Antibody Fv design against a Microbacterium ArsR/SmtB family transcription factor

The binder covered a protruding loop and the neighbouring helical surfaces of a metalloregulator ArsR/SmtB family transcription factor from Microbacterium. All structures and binding effects described here were computed, and none was measured.

Target sequence: MDEVEQEDMVFRALTDPTRRTILLLLGSAGQLSVSEISDHFPTIGRTAISAHLRVLREAGLVIEEKEGRRRLYQLGPNRASFAIEFLRQVYESSFVDEASGSRRGRPTREKQRDAQRFARRSVG

Starting antibody Fv: VH: QVQLQQSAAELARPGASVKMSCKASGYTFNNDHAHWIKQRPGQGLEWIGYIAITFNIIEYNQKFRDKTTLTADKSSSTAYMQLSSLTSEDSAVYYCARLVPKTRSFYYWGQGTLVTVSA VL: QAVVTQESALTTSPGETVTLTCRSSTGEITDDYHANWVQEKPDHLFTGLIGGTSYRIPGVPARFSGSLIGDKAALTITGAQTEDEAIYFCALAEDAEMVFGGGTKLTVL

This is the structural model for those sequences.
Amino acid sequence: MDEVEQEDMVFRALTDPTRRTILLLLGSAGQLSVSEISDHFPTIGRTAISAHLRVLREAGLVIEEKEGRRRLYQLGPNRASFAIEFLRQVYESSFVDEASGSRRGRPTREKQRDAQRFARRSVG
Amino acid sequence: QVQLQQSAAELARPGASVKMSCKASGYTFNNDHAHWIKQRPGQGLEWIGYIAITFNIIEYNQKFRDKTTLTADKSSSTAYMQLSSLTSEDSAVYYCARLVPKTRSFYYWGQGTLVTVSA
Amino acid sequence: QAVVTQESALTTSPGETVTLTCRSSTGEITDDYHANWVQEKPDHLFTGLIGGTSYRIPGVPARFSGSLIGDKAALTITGAQTEDEAIYFCALAEDAEMVFGGGTKLTVL
């Protein structure tokens, strides 16, 4: 699977709000079983949580490790780093304004160059 | 001795915003969720959403997503709900309820906050 | 959106066993629906009774039990008491939302 297909899989995995929330939970809590993850989603059945974890695992955003008879999930390698840098380059002042108030200035040329490279890959 | 104390009744004009609170006391906070429920006569109970206070995980009923904002302060064990762009349809009693995740049970309910929207 | 349906009213007598039911428009209720039962008494006094289908919340009288019966979630009151006269709501986990039923008014005569 080429790099563009892997990147698109990450974006598709991130379209679902439950999957984004699972990632936030794992980032804060570390390593959790399906049951422990499901406990934080009282509005969602365990079967649906398992399906979300499968999509996240296939995108490389979480990894599953067996500990005896238990399956534990945690954040995988940061497969989204390309998207983080692209969005940061495109929306630098907007990210700062929302998080910490106004910030003056424009993205550097280096940051703009990274955003342009990603945009070409996403089109191709 | 476990108590959910909700903030006082609100009287508001159409188009305004109100922010209400729900403070827990009398138990050790352990990853419980604050749920918000609307009650109007003839409508029964409508679930608005919840916030997982420790992790700041938030989910909304889609009907209320553009109407409501949920926040929390873990250090004071307080959950907040803001209603925006008020209309007469928002006149109701709003309850907070604390759900214990491991048992998926609504252990504790607040006394409700009455919101009245009148021109 | 899912519709959760309950009996509008039921009447029982002290000492009798009564069962309230909760049905979902989305299909057969399973443990994944995490059925909750909540009691409302006059002046908007809400008390949680059951969660996770059958878990009785600490402090709730043992006469209250939750179960799945056929396609439905059920609250059974074994040996109803006059103080059990109230409105009973069920709540189900439905597609990342909680959905409340319309409530059952229980009269104990």

The heavy chain (HC) and light chain (LC) are each numbered sequentially, and residues without a chain label belong to the target. Initially, the HC covered T21, L25 and S28 on one helix, S38 to H40 on another, and P42 in the loop. The LC followed the chain from T43 to T47. Each variant was made from, and compared with, the best design so far, called the working design.

1. The first variant was LC H34->Y + LC A96->K. LC H34 had hydrogen-bonded to the backbone of I44, while LC A96 lay against I44 and used its own backbone to bond with T43. The variant was expected to be a stronger binder and became the working design. The tyrosine rested on G45 and bonded to the backbone of R46, and the lysine kept the alanine's contacts while adding a salt bridge to D16. Longer side chains may have reached more of the target, although their contributions could not be separated.

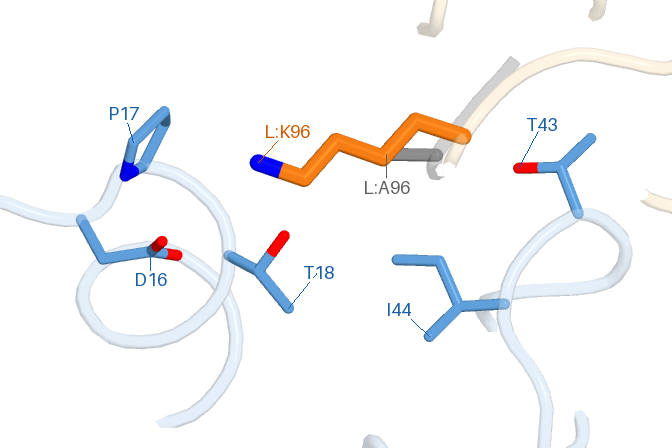
LC A96->K is shown with target D16, T43 and I44, with the old side chain in gray, the new one in orange and target residues in blue. Only one of the repeated predictions is pictured each time, with dashes for its possible hydrogen bonds; the text counts only contacts that most of the models share.

2. HC H33->R + HC Y50->H altered two residues flanking P42. HC H33 had also touched H40 and bonded to the backbone of D39, and HC Y50 had touched T43 and bonded to the backbone of H40. A far weaker binder was predicted, and the pair was discarded. The variant could not be placed reliably on the target, so its contacts were unknown. Plausibly, a flexible, charged arginine and a smaller ring made a poorer pocket for the proline.

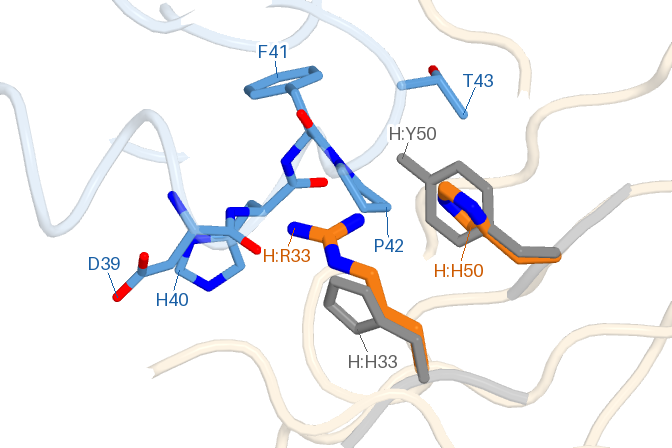
HC H33->R + HC Y50->H is laid onto the earlier design's pose beside target D39 to T43.

3. In HC F55->Y + HC P101->G, the original phenylalanine had rested against L25 and H40, and the proline against D39. This combination was expected to be a stronger binder and was carried forward. The tyrosine covered S28 and A29 as well as L25 and H40, whereas the glycine only grazed D39. HC R104 gained contacts with P42, and both it and HC K102 lost their salt bridges to D39. Wider coverage of the helix or a more flexible HC loop could have accounted for the gain.

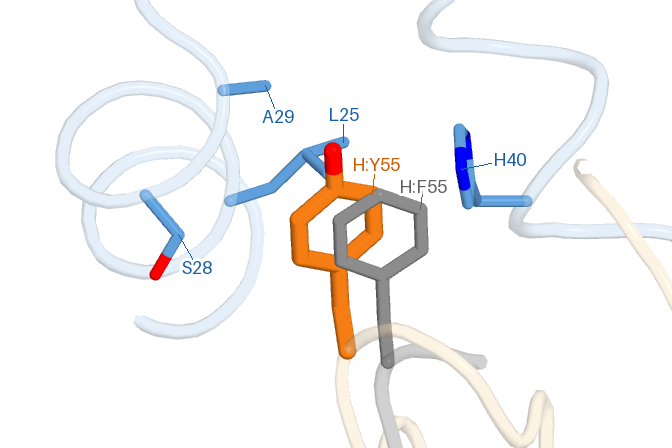
HC F55->Y is shown with target L25, S28, A29 and H40.

4. HC H33->K + HC Y55->Q replaced the histidine beside D39, H40 and P42, along with the tyrosine spanning L25, S28, A29 and H40. The result was expected to be a far weaker binder, and the working design was retained. No dependable pose emerged. As in variant 2, HC position 33 had received a long cationic side chain, suggesting that a compact ring suited it better, but the loss of the tyrosine could also have been responsible.

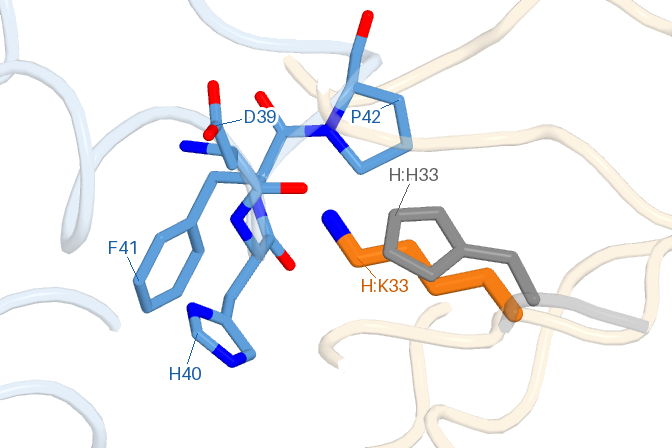
HC H33->K is laid onto the earlier design's pose beside target D39, H40, F41 and P42.

5. The single mutation HC H35->M changed a residue that had only brushed P42. The prediction was for a stronger binder, and the methionine was adopted. It made no consistent target contact in this model. HC R104 recovered its salt bridge to D39 but released the backbones of F41 and P42, and HC H33 no longer leaned on H40. These shifts did not clearly explain the benefit, which may have come from better nonpolar packing beneath the binding site.

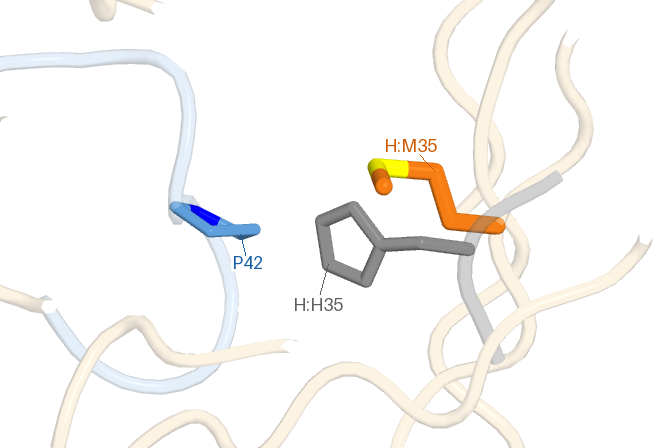
HC H35->M is shown with target P42.

6. HC N31->T + HC S105->A + LC E97->Q involved peripheral residues: neither HC residue had a persistent contact, and LC E97 had scarcely reached T43. Predicted binding was about the same, so the mutations were not taken forward. The threonine settled against D39 and H40, while the other two sites remained marginal. HC H33 moved its hydrogen bond from the backbone of D39 to that of H40, which HC Y50 released. The added packing apparently brought no net advantage.

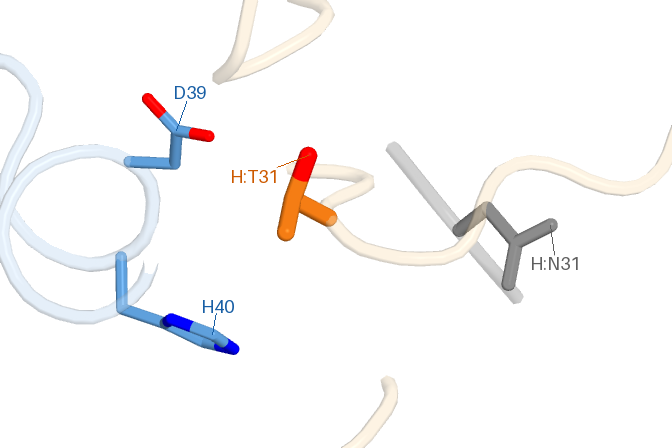
HC N31->T is shown with target D39 and H40.

7. HC Y50->F + HC Y55->K exchanged two tyrosines. The first had bonded to the backbone of H40 and touched P42 and T43, and the second had covered L25, S28, A29 and H40. Expected to be a far weaker binder, this variant was set aside. The phenylalanine kept its packing but could not form the hydrogen bond, and the lysine retained only L25 and H40. Because variant 6 had tolerated losing that same bond, the likelier cause was the charged, flexible lysine on a partly nonpolar patch, although it was not tested alone.

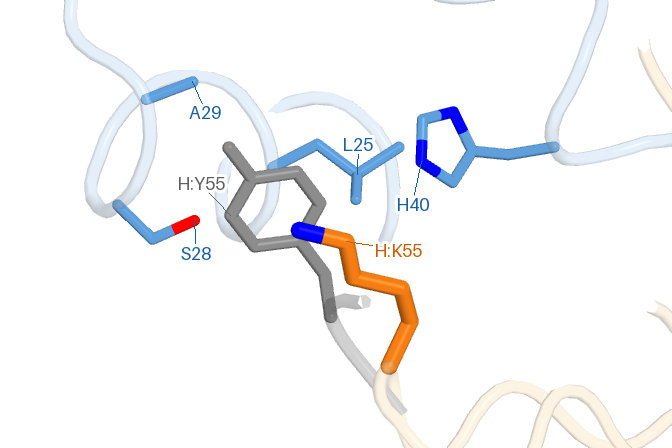
HC Y55->K is shown with target L25, S28, A29 and H40.

8. HC S105->A + LC E97->Q revisited the serine with no lasting target contact and the glutamate at the edge of T43. The pair was expected to be neither a stronger nor a weaker binder, and the working design stood. The alanine stayed clear of the target, and the glutamine remained barely in reach of T43. HC N31 formed a hydrogen bond to H40, and HC H33 again replaced HC Y50 on the H40 backbone, suggesting that these arrangements were roughly equivalent.

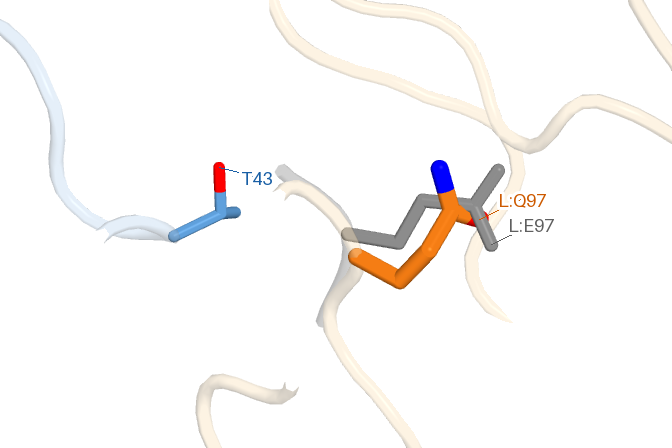
LC E97->Q is shown with target T43.

9. LC E97->Q alone removed the charge from the residue that skimmed T43. Expected binding was essentially unchanged, and the mutation was not adopted here. The glutamine had the same faint contact. Elsewhere, the salt bridges from LC K96 to D16 and from HC R104 to D39 disappeared, as the arginine turned to the backbones of F41 and P42. Neither bridge therefore seemed essential.

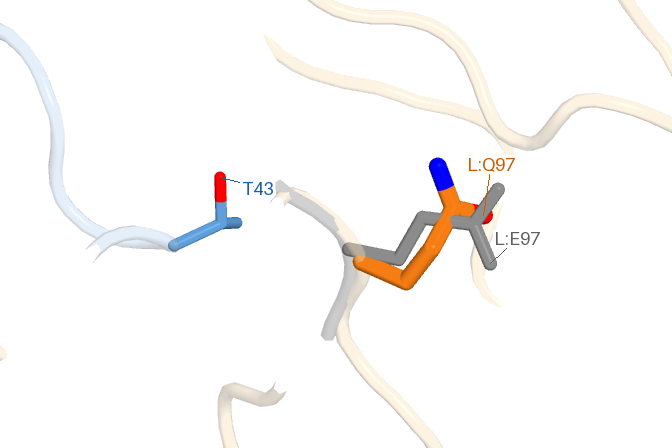
LC E97->Q is drawn beside target T43.

10. HC G101->A + LC D32->I changed a glycine that had grazed D39 and an aspartate that had lain on G45, bonding to the backbones of R46 and T47 and to the T47 side chain. Binding was predicted to be comparable, and the working design was kept. The alanine packed against D39, but the isoleucine lost the hydrogen bonds and hardly touched G45. New bonds from HC R104 to the backbones of F41, P42 and I44 may have compensated. Alternatively, the aspartate's bonds may have offered little over those it could make with water.

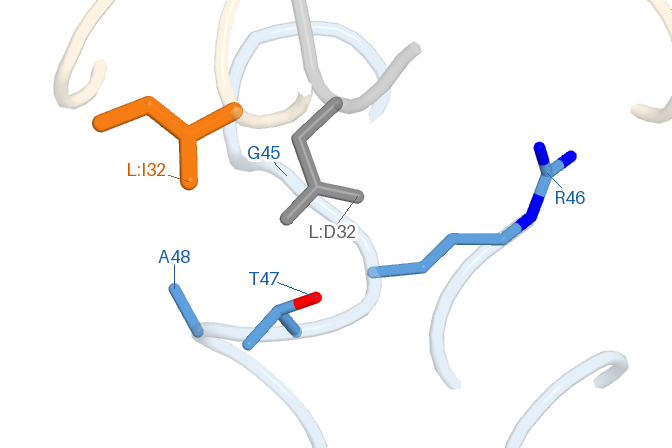
LC D32->I is shown with target G45, R46, T47 and A48.

11. The next variant was HC Y55->W + LC Y34->F + LC E94->D. HC Y55 had covered L25, S28, A29 and H40, LC Y34 had touched G45 and bonded to the backbone of R46, and LC E94 had been just within reach of T43. It was expected to be a weaker binder and was dropped. The tryptophan and aspartate reproduced their predecessors' contacts, while the phenylalanine stayed on G45 without bonding to R46. The missing hydroxyl was a plausible cause, as was the bulk of the tryptophan, since neighbouring HC I57 lost contact with L25.

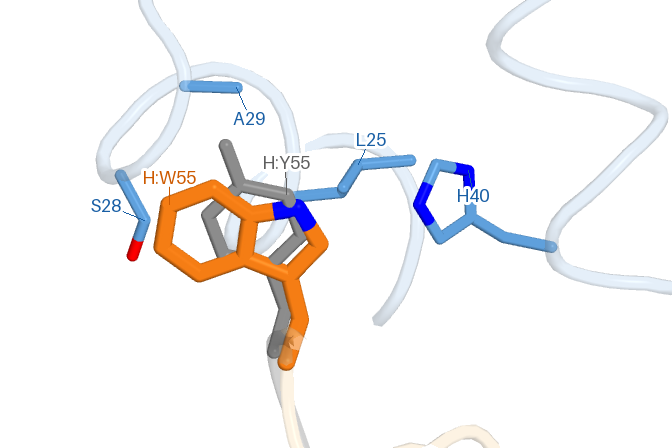
HC Y55->W is shown with target L25, S28, A29 and H40.

12. HC I58->V + HC L99->I + LC Y34->S altered an isoleucine with no regular target contact, a leucine resting on P42, and the tyrosine engaging G45 and R46. A weaker binder was expected, leaving the working design in place. The valine and serine made no sustained contacts, and the new isoleucine only brushed P42. Together with variant 11, this suggested that LC position 34 benefited from a hydroxyl on a long aromatic side chain, although looser packing on P42 could also have contributed.

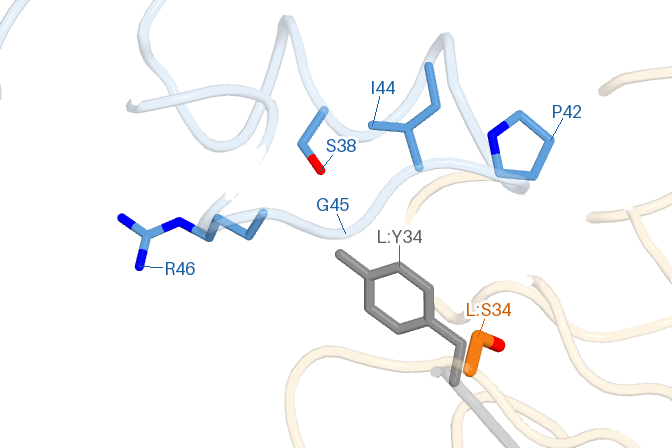
LC Y34->S is shown with target S38, P42, I44, G45 and R46.

13. In HC N31->T + HC A52->G + LC E97->Q, the asparagine had lacked a stable contact, the alanine had skimmed H40, and the glutamate had skimmed T43. This variant was expected to be a stronger binder and became the working design. The threonine packed against D39 and H40, the glycine had no steady contact, and the glutamine remained peripheral. HC H33 took over the H40 backbone bond from HC Y50, and HC M35 reached P42. Much the same had occurred without benefit in variant 6, so the contacts did not explain the gain. That comparison pointed to the glycine, perhaps through added room or flexibility, but only in this combination.

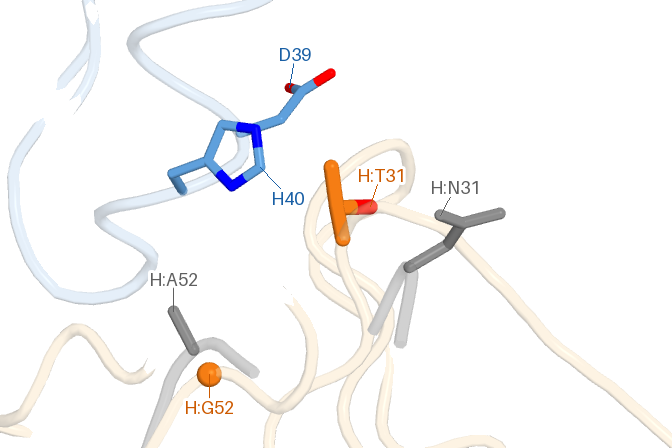
HC N31->T + HC A52->G is shown with target D39 and H40, with the old binder laid onto the new pose.

14. HC S105->A removed a hydroxyl from a residue with no consistent target contact. No appreciable change in binding was predicted, and the serine was retained. The alanine likewise stayed away from the target, which probably explained the indifference, despite small contact shifts around H40, T43 and I44.

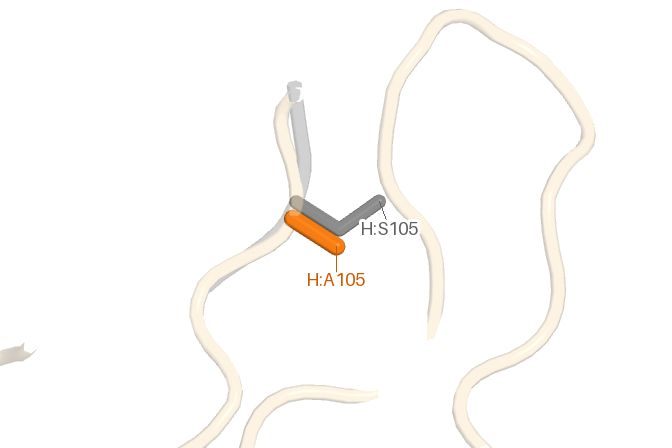
HC S105->A is shown with no target residue close enough to be drawn.

Variant 13 was the best design overall and was expected to be a far stronger binder than the starting Fv, with a confidently modelled interface. It carried HC N31->T + HC H35->M + HC A52->G + HC F55->Y + HC P101->G + LC H34->Y + LC A96->K + LC E97->Q.

Final design: VH: QVQLQQSAAELARPGASVKMSCKASGYTFNTDHAMWIKQRPGQGLEWIGYIGITYNIIEYNQKFRDKTTLTADKSSSTAYMQLSSLTSEDSAVYYCARLVGKTRSFYYWGQGTLVTVSA VL: QAVVTQESALTTSPGETVTLTCRSSTGEITDDYYANWVQEKPDHLFTGLIGGTSYRIPGVPARFSGSLIGDKAALTITGAQTEDEAIYFCALAEDKQMVFGGGTKLTVL

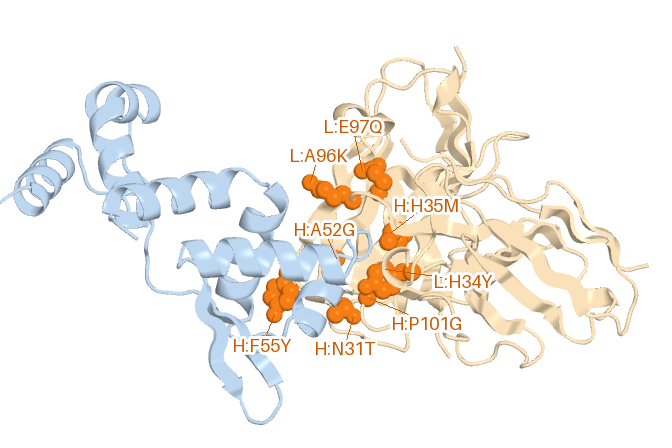
The whole final complex is shown with the target in pale blue, the binder in pale orange and side chains that differ from the start as orange spheres.

The predictions favored a binder that enclosed target P42 with rings and nonpolar side chains, supplied by HC H33, HC Y50, HC L99 and HC M35. Beside this pocket, they favored tyrosine at HC 55 across L25, S28, A29 and H40, with HC I57 covering T21, L25 and F41. Threonine at HC 31 packed against D39 and H40 in the best design, which also had glycines at HC 52 and HC 101.

The target's exposed backbone was best served by hydrogen-bonding partners: HC R104 along S38 to I44, the LC K96 backbone at T43, and LC Y34 at R46. Salt bridges to D16 and D39 appeared dispensable, and changes at LC 32, LC 97 and HC 105 were tolerated. The predictions disfavored variants with long cationic residues at HC 33, with glutamine, lysine or tryptophan at HC 55, or with phenylalanine or serine at LC 34, although each of these was tested only alongside other mutations.